The target was a bacterial protein of the peptidase C39 family, or possibly a single domain of one. Its binding site spanned strands, helices and loops, mixing aromatic and aliphatic side chains with several lysines.

Target sequence: MMTLSPLFLKAEFVVKSYQEIKNEKVIRQNYEESCGAASLATLINILDDSNLTELDLLKAMSGQQLYTDMVSFADLNDAVKKLGFQSKSYKIDRKILESIMSVPILVKIEDDPRFPHFVVIINHKGNYLQIFDPSYGEYISSKREFYSVWDRYNKGGFALIINPKKQLKDYKLNLPKSLNFEIEHFGF

Starting design, a 90-residue minibinder: GDPDDDEVEEMSLIDLLMILFLQYVYNNGDDDDEETQMVYAILQRAQDDDDGDDADELIALLDELIEEVKNPDLKEFLRQLRDIIEEAKQ

A model of the two together, with the target as the first chain:
Amino acid sequence: MMTLSPLFLKAEFVVKSYQEIKNEKVIRQNYEESCGAASLATLINILDDSNLTELDLLKAMSGQQLYTDMVSFADLNDAVKKLGFQSKSYKIDRKILESIMSVPILVKIEDDPRFPHFVVIINHKGNYLQIFDPSYGEYISSKREFYSVWDRYNKGGFALIINPKKQLKDYKLNLPKSLNFEIEHFGF
Amino acid sequence: GDPDDDEVEEMSLIDLLMILFLQYVYNNGDDDDEETQMVYAILQRAQDDDDGDDADELIALLDELIEEVKNPDLKEFLRQLRDIIEEAKQ
């Protein structure tokens, strides 16, 4: 008798699961080539507590590259500037990445060089990092697996970093609840 | 070559220091502290200079800040920044 399930199945529907929590901060892409716009919206929304959409970022990138081509780091930086932020794009090595923790950054990953993909990451102490992926939602990756697609040849990976726009006290990083417990376990 | 190589910069040492300093302020909630604001302003000025990739100059700057700052948590963080720049020289 399926109705023997406690009222907790209905309460489950009301209470956010860890799966629902993991997707709350990720702006999902609606087009194959829009992962940059979606990831940039995710990044700014985390940093600035904003409610930008993928469309807001697509408009900021101008129309000439929206439809047919993957955006470049130059396109991403231009969009950031139009939205009133400052950013720079870097080639950084793993040692530098290990120095950047608890700060969201946009990175380019390439499992296949023909199909680059933009995601937001938050690095943590230990062997894992958090990924906000416009295709797959939020997940945790081992650093070994991440390096294999971000910095395959150990010659540096690409990142875009936004300088915060608001006063220092307004730049609180809001970690998903599903990871606060895990951060204590990863962050030795 | 990779076309992205033409669109990215090498991260300067001052850029790294600024990112790490903002991370410190976020994690410790010290943004209203007068010494924290002083350090921020000094790092911002150094970030605006083209010489922000000279490790010896940044170490000298950090040594001066370590001497001037009285807040023990900020002082210890500045020492950690100095160590990172020393390691980056290698």

All structures and binding changes described here were computed from predicted interfaces, and none was measured. Each mutant carried one substitution in the binder and was compared with the working design, the best obtained up to that point.

The first mutant, M11Q, altered a loop methionine that lay against the target's Tyr90 and Ile92. In this binder, M11Q was predicted to reduce binding sharply. The mutant could not be placed on the target with confidence, so its contacts were unknown. A polar amide was probably a poor substitute for methionine's flexible, nonpolar chain on this hydrophobic patch.

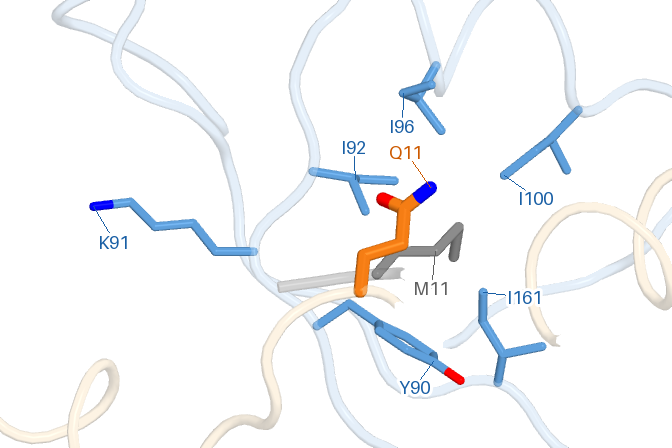
M11Q near target Tyr90, Ile92 and Ile96, with the old side chain in gray, the new one in orange and target residues in blue. Here and below, any dashes link polar atoms that lie close in one sampled model; the text follows the consensus of the predictions, so the two can differ.

D31E lengthened a loop aspartate that touched the target's Leu168 and Lys169 and hydrogen-bonded to the Lys169 backbone. The D31E form was predicted to perform on a par with the working design. Glu31 kept only the Leu168 contact, suggesting that the hydrogen bond contributed little. The starting sequence was retained.

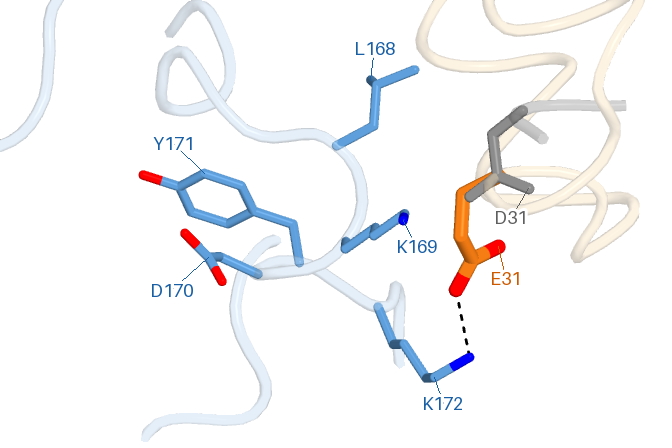
D31E beside target Leu168, Lys169 and Tyr171.

D15E made the same exchange in helix 2, where the binder's Asp15 formed a salt bridge with target Lys88 and both touched and hydrogen-bonded to Tyr90. The likely result was no change in binding. Glu15 reproduced these interactions, so the site apparently accommodated a carboxylate at either length. Asp15 stayed.

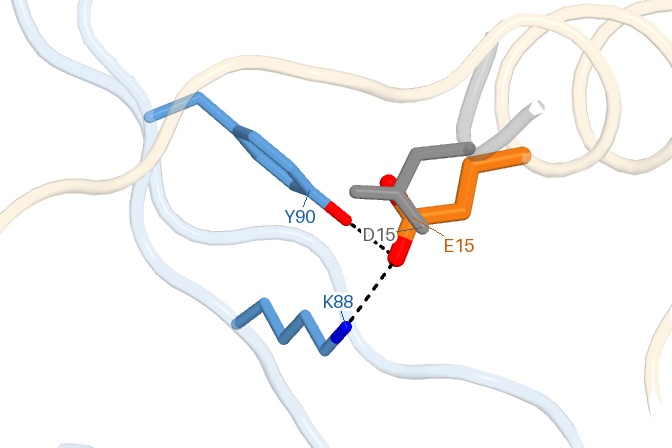
D15E with target Lys88 and Tyr90.

V8T replaced a loop valine nestled among the target's Phe73, Ser89, Tyr90 and Phe158. Predicted affinity improved, and this mutant became the working design. Threonine, which has valine's branched shape with a hydroxyl in place of one methyl group, touched the same residues. Elsewhere, binder Phe21 reached target Leu168 and binder Tyr26 left target Tyr171. The local contacts did not explain the gain.

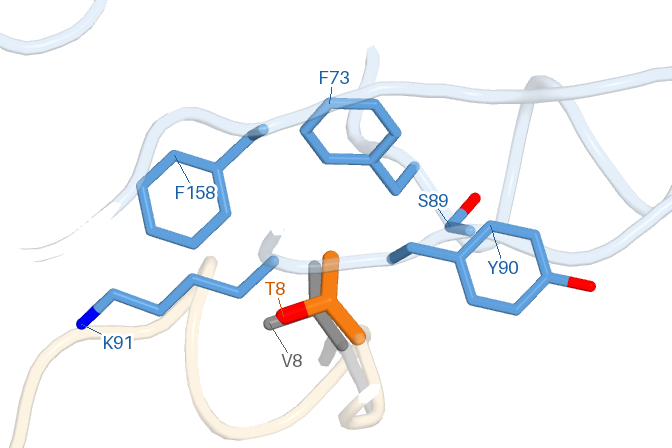
V8T among target Phe73, Ser89, Tyr90 and Phe158.

D31S returned to the binder's Asp31, which in the new working design had no persistent contact with the target. The substitution did not alter modelled binding and was set aside. Ser31 also stayed clear of the target. Together with D31E, this suggested that neither length nor charge mattered much here.

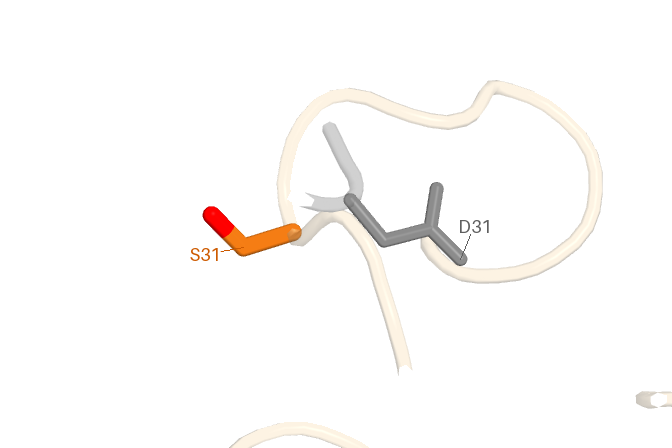
D31S, with the old binder overlaid on the new pose and no target residue near enough to draw.

F21Y added a hydroxyl to the helix 2 phenylalanine that rested on target Leu168. The F21Y form was expected to bind about as well as the working design, and was not kept. Tyr21 lost that contact, while binder Tyr26 gained one with target Lys177. The Leu168 contact was perhaps peripheral, or the two changes offset each other.

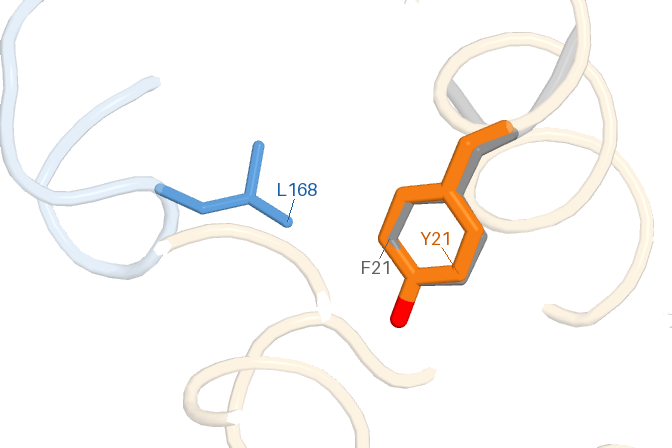
F21Y near target Leu168.

Y24F removed a hydroxyl from the binder's Tyr24, a helix 2 residue without a lasting target contact. The prediction was again for little change, and Tyr24 remained. Phe24 found no partner on the target either, so the hydroxyl presumably had no role at the interface.

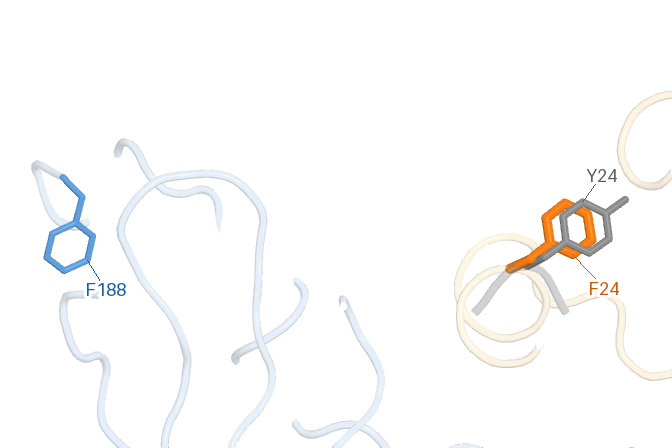
Y24F near target Phe188.

D4S changed a helix 1 aspartate that lay against the target's Phe73, Lys108 and Phe158 and formed a salt bridge with Lys108, although it also sat near the like charge of Glu110. Computed affinity was compromised, and the mutant was rejected. Ser4 hydrogen-bonded to Lys108 and made a backbone hydrogen bond with Phe73, but lost the packing and the salt bridge. The binder's Asp2 and Asp5 paired with Lys108 instead, Asp5 abandoning target Lys91, and binder Glu7 lost hydrogen bonds to target Ser72 and Phe73. Asp4 therefore seemed to organize a polar network that neighboring acids could not fully restore.

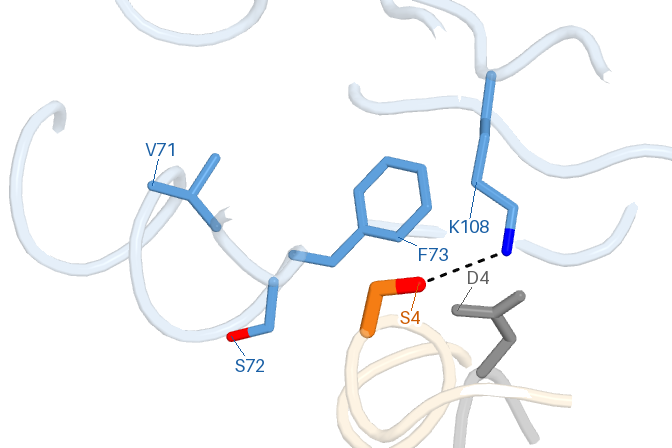
D4S with target Ser72, Phe73 and Lys108, the old binder overlaid on the new pose.

Q23H replaced a helix 2 glutamine that touched the target's Met101 and Val103 and hydrogen-bonded to the Met101 backbone. In this binder, Q23H boosted predicted binding, and it was carried forward. His23 lay against Val103 and Leu173, and the binder shifted on the target. Its Leu16, Leu22 and Asp31 gained contacts with target Ser99, Asn163 and Leu168, respectively, while its Asp15 lost the salt bridge to Lys88 and the hydrogen bond to Tyr90. The flat imidazole ring may have suited the nonpolar surroundings better than an amide, but its effect could not be separated from that of the shift.

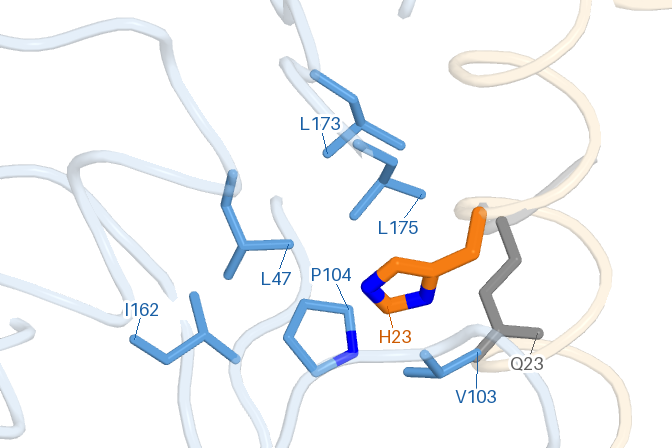
Q23H among target Val103, Ile162 and Leu173, the old binder overlaid on the new pose.

A88L enlarged a helix 5 alanine that only grazed target Lys95. The A88L form was predicted to outperform the working design and took its place. Leu88 reached both Lys95 and Ile96, and elsewhere binder Gln37 gained a hydrogen bond to target Tyr171. Leucine probably covered nonpolar surface, including the hydrocarbon portion of the lysine, that alanine was too short to bury.

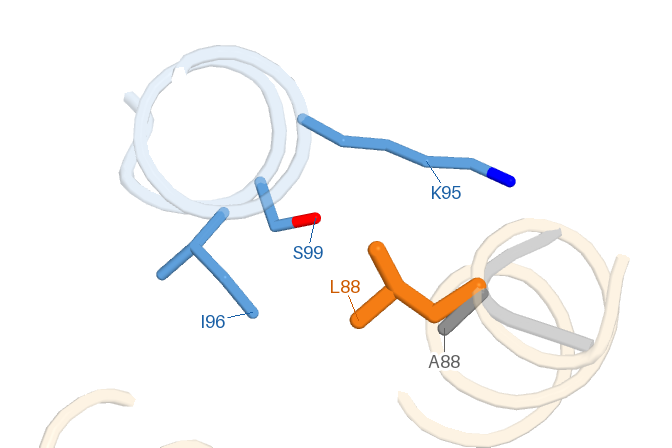
A88L beside target Lys95, Ile96 and Ser99, the old binder overlaid on the new pose.

E68A truncated a helix 4 glutamate that touched the target's Ile183 and Glu184, bringing two negative charges close together. Binding was likely unchanged in the model, so Glu68 was retained. Ala68 made no regular contact with the target. Relief of repulsion may have balanced the lost packing, or both may have been minor.

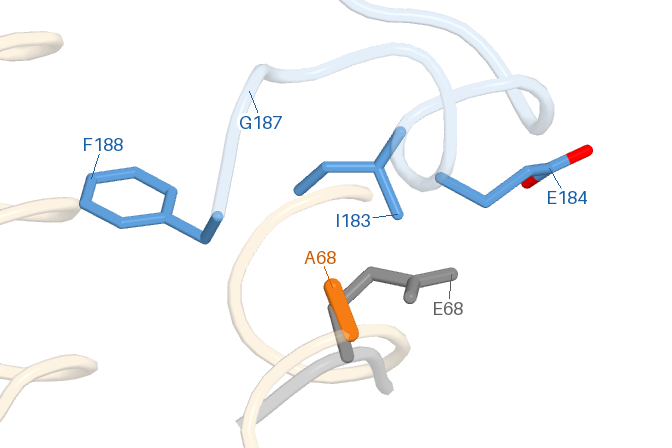
E68A near target Ile183 and Glu184.

L22Q put a polar side chain in place of the helix 2 leucine that met target Asn163. Predicted affinity was unaltered, and the substitution was not adopted. Gln22 touched the adjacent Pro164 instead. Unlike binder position 11, this position accepted glutamine, possibly because the amide could remain exposed to water.

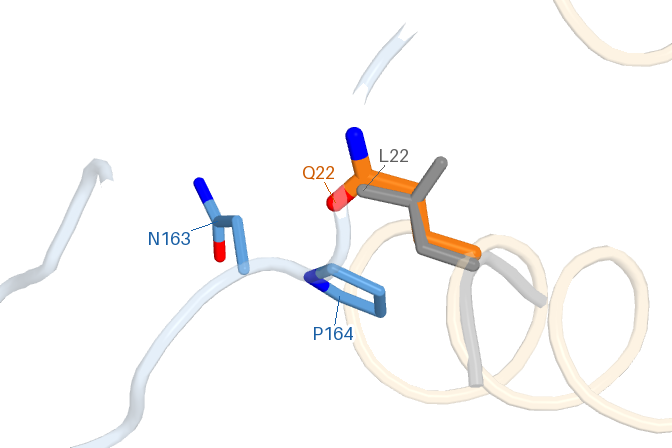
L22Q with target Asn163 and Pro164.

L16Y introduced an aromatic ring in helix 2, where the binder's Leu16 fitted against target Ser99 and Ile100. The substitution greatly reduced modelled binding and was discarded. Tyr16 touched and hydrogen-bonded to Ser99 but lost Ile100, and the binder moved. Its Ile19 left target Tyr90, its Leu22 left Asn163, and its His23 lost a hydrogen bond that the working design made to the Ile162 backbone. The ring was probably too bulky, displacing the helix at a cost that new contacts did not repay.

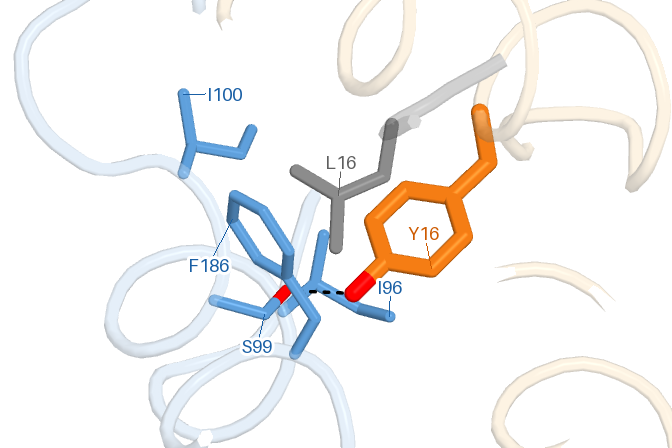
L16Y among target Ile96, Ser99, Ile100 and Phe186.

D49A removed the carboxylate from a binder loop residue that merely brushed target Leu179. The D49A form was computed to match the working design, which was left as it was. Ala49 had no stable target contact, consistent with a position at the margin of the interface.

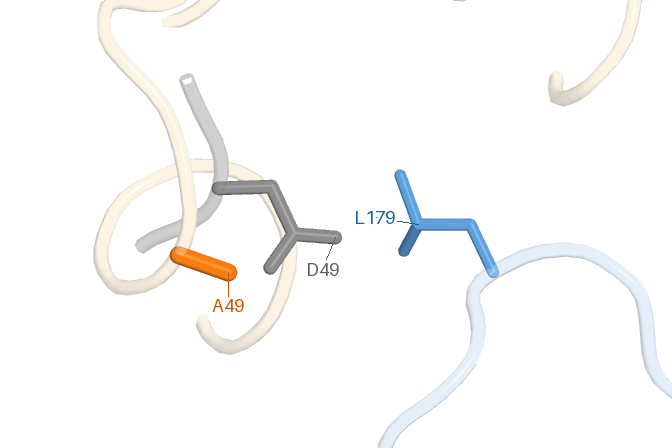
D49A near target Leu179.

L65V shortened a helix 4 leucine that rested against target Ile183. The model indicated no appreciable change in binding, and Leu65 stayed. Val65 scarcely reached Ile183. As with E68A, loosening the hold of helix 4 on this target residue appeared to cost little.

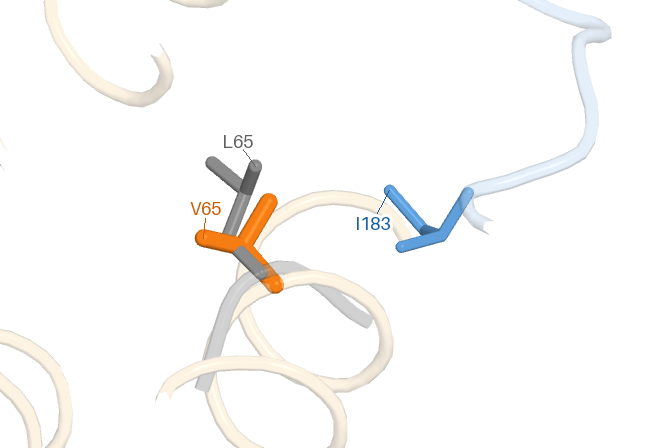
L65V beside target Ile183.

E9Y altered a loop glutamate that lay on target Tyr90 and whose backbone hydrogen-bonded to the backbones of Ser89 and Lys91. Expected affinity was unaltered, and Glu9 was kept. Tyr9 preserved the backbone bonds and touched target Lys88 instead of Tyr90, while the binder's His23, Tyr26 and Asn27 gained contacts with target Tyr18. Pairing with a strand depends on main-chain atoms, which probably explained why such different side chains served equally well.

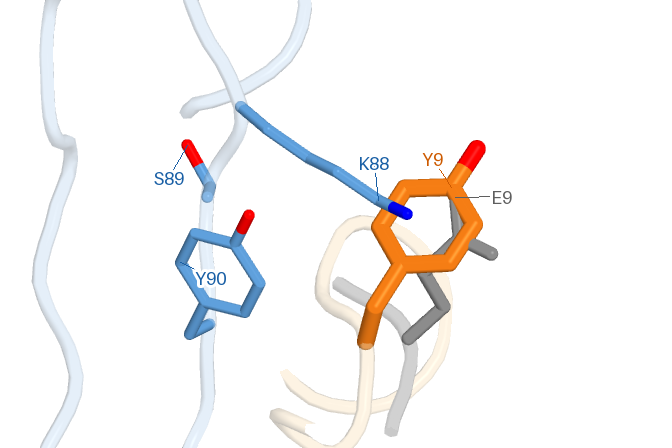
E9Y alongside target Lys88, Ser89 and Tyr90.

T8V restored valine in place of the binder's Thr8, which sat among target Phe73, Ser89, Tyr90 and Phe158. In this binder, T8V did not alter predicted binding, so threonine remained. Val8 kept all these contacts and also touched Lys91. The earlier advantage of threonine thus either depended on the sequence before Q23H and A88L or reflected variation between predictions.

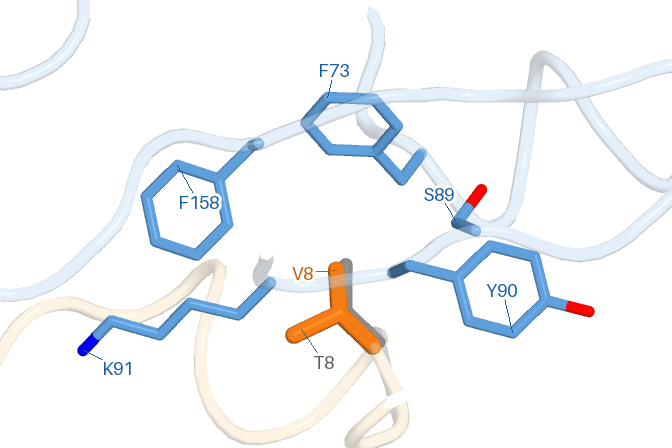
T8V among target Phe73, Tyr90, Lys91 and Phe158.

The best design overall was V8T/Q23H/A88L. It had a confidently modelled interface and was predicted to bind far better than the starting design.

Final sequence: GDPDDDETEEMSLIDLLMILFLHYVYNNGDDDDEETQMVYAILQRAQDDDDGDDADELIALLDELIEEVKNPDLKEFLRQLRDIIEELKQ

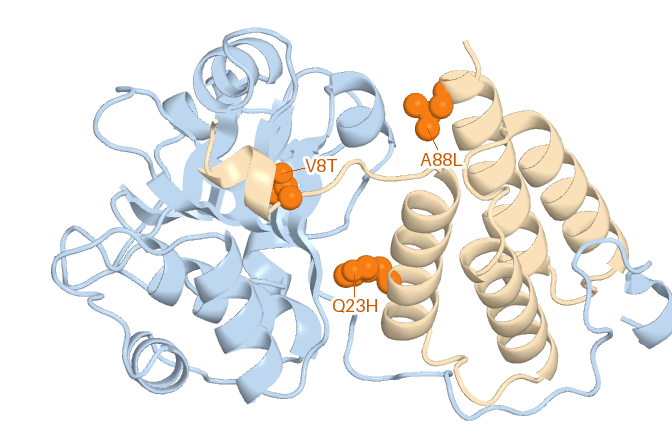
The whole final complex, with the target in pale blue, the binder in pale orange and the side chains that differ from the start as orange spheres.

For this target, the predictions favored well-fitted nonpolar side chains at binder positions 11, 16 and 88: methionine against target Tyr90 and Ile92, leucine against Ser99 and Ile100, and leucine against Lys95 and Ile96. They also favored aspartate at binder position 4, paired with target Lys108, and histidine at position 23, beside target Val103. Either small branched residue, threonine or valine, suited binder position 8 in the final context, and position 9 appeared to contribute mainly through backbone pairing with the target strand. Binder positions 15, 21, 22, 24, 31, 49, 65 and 68 tolerated the substitutions tested. The changes to avoid, according to the predictions, were a polar amide at position 11, a bulky ring at position 16 and loss of the carboxylate at position 4.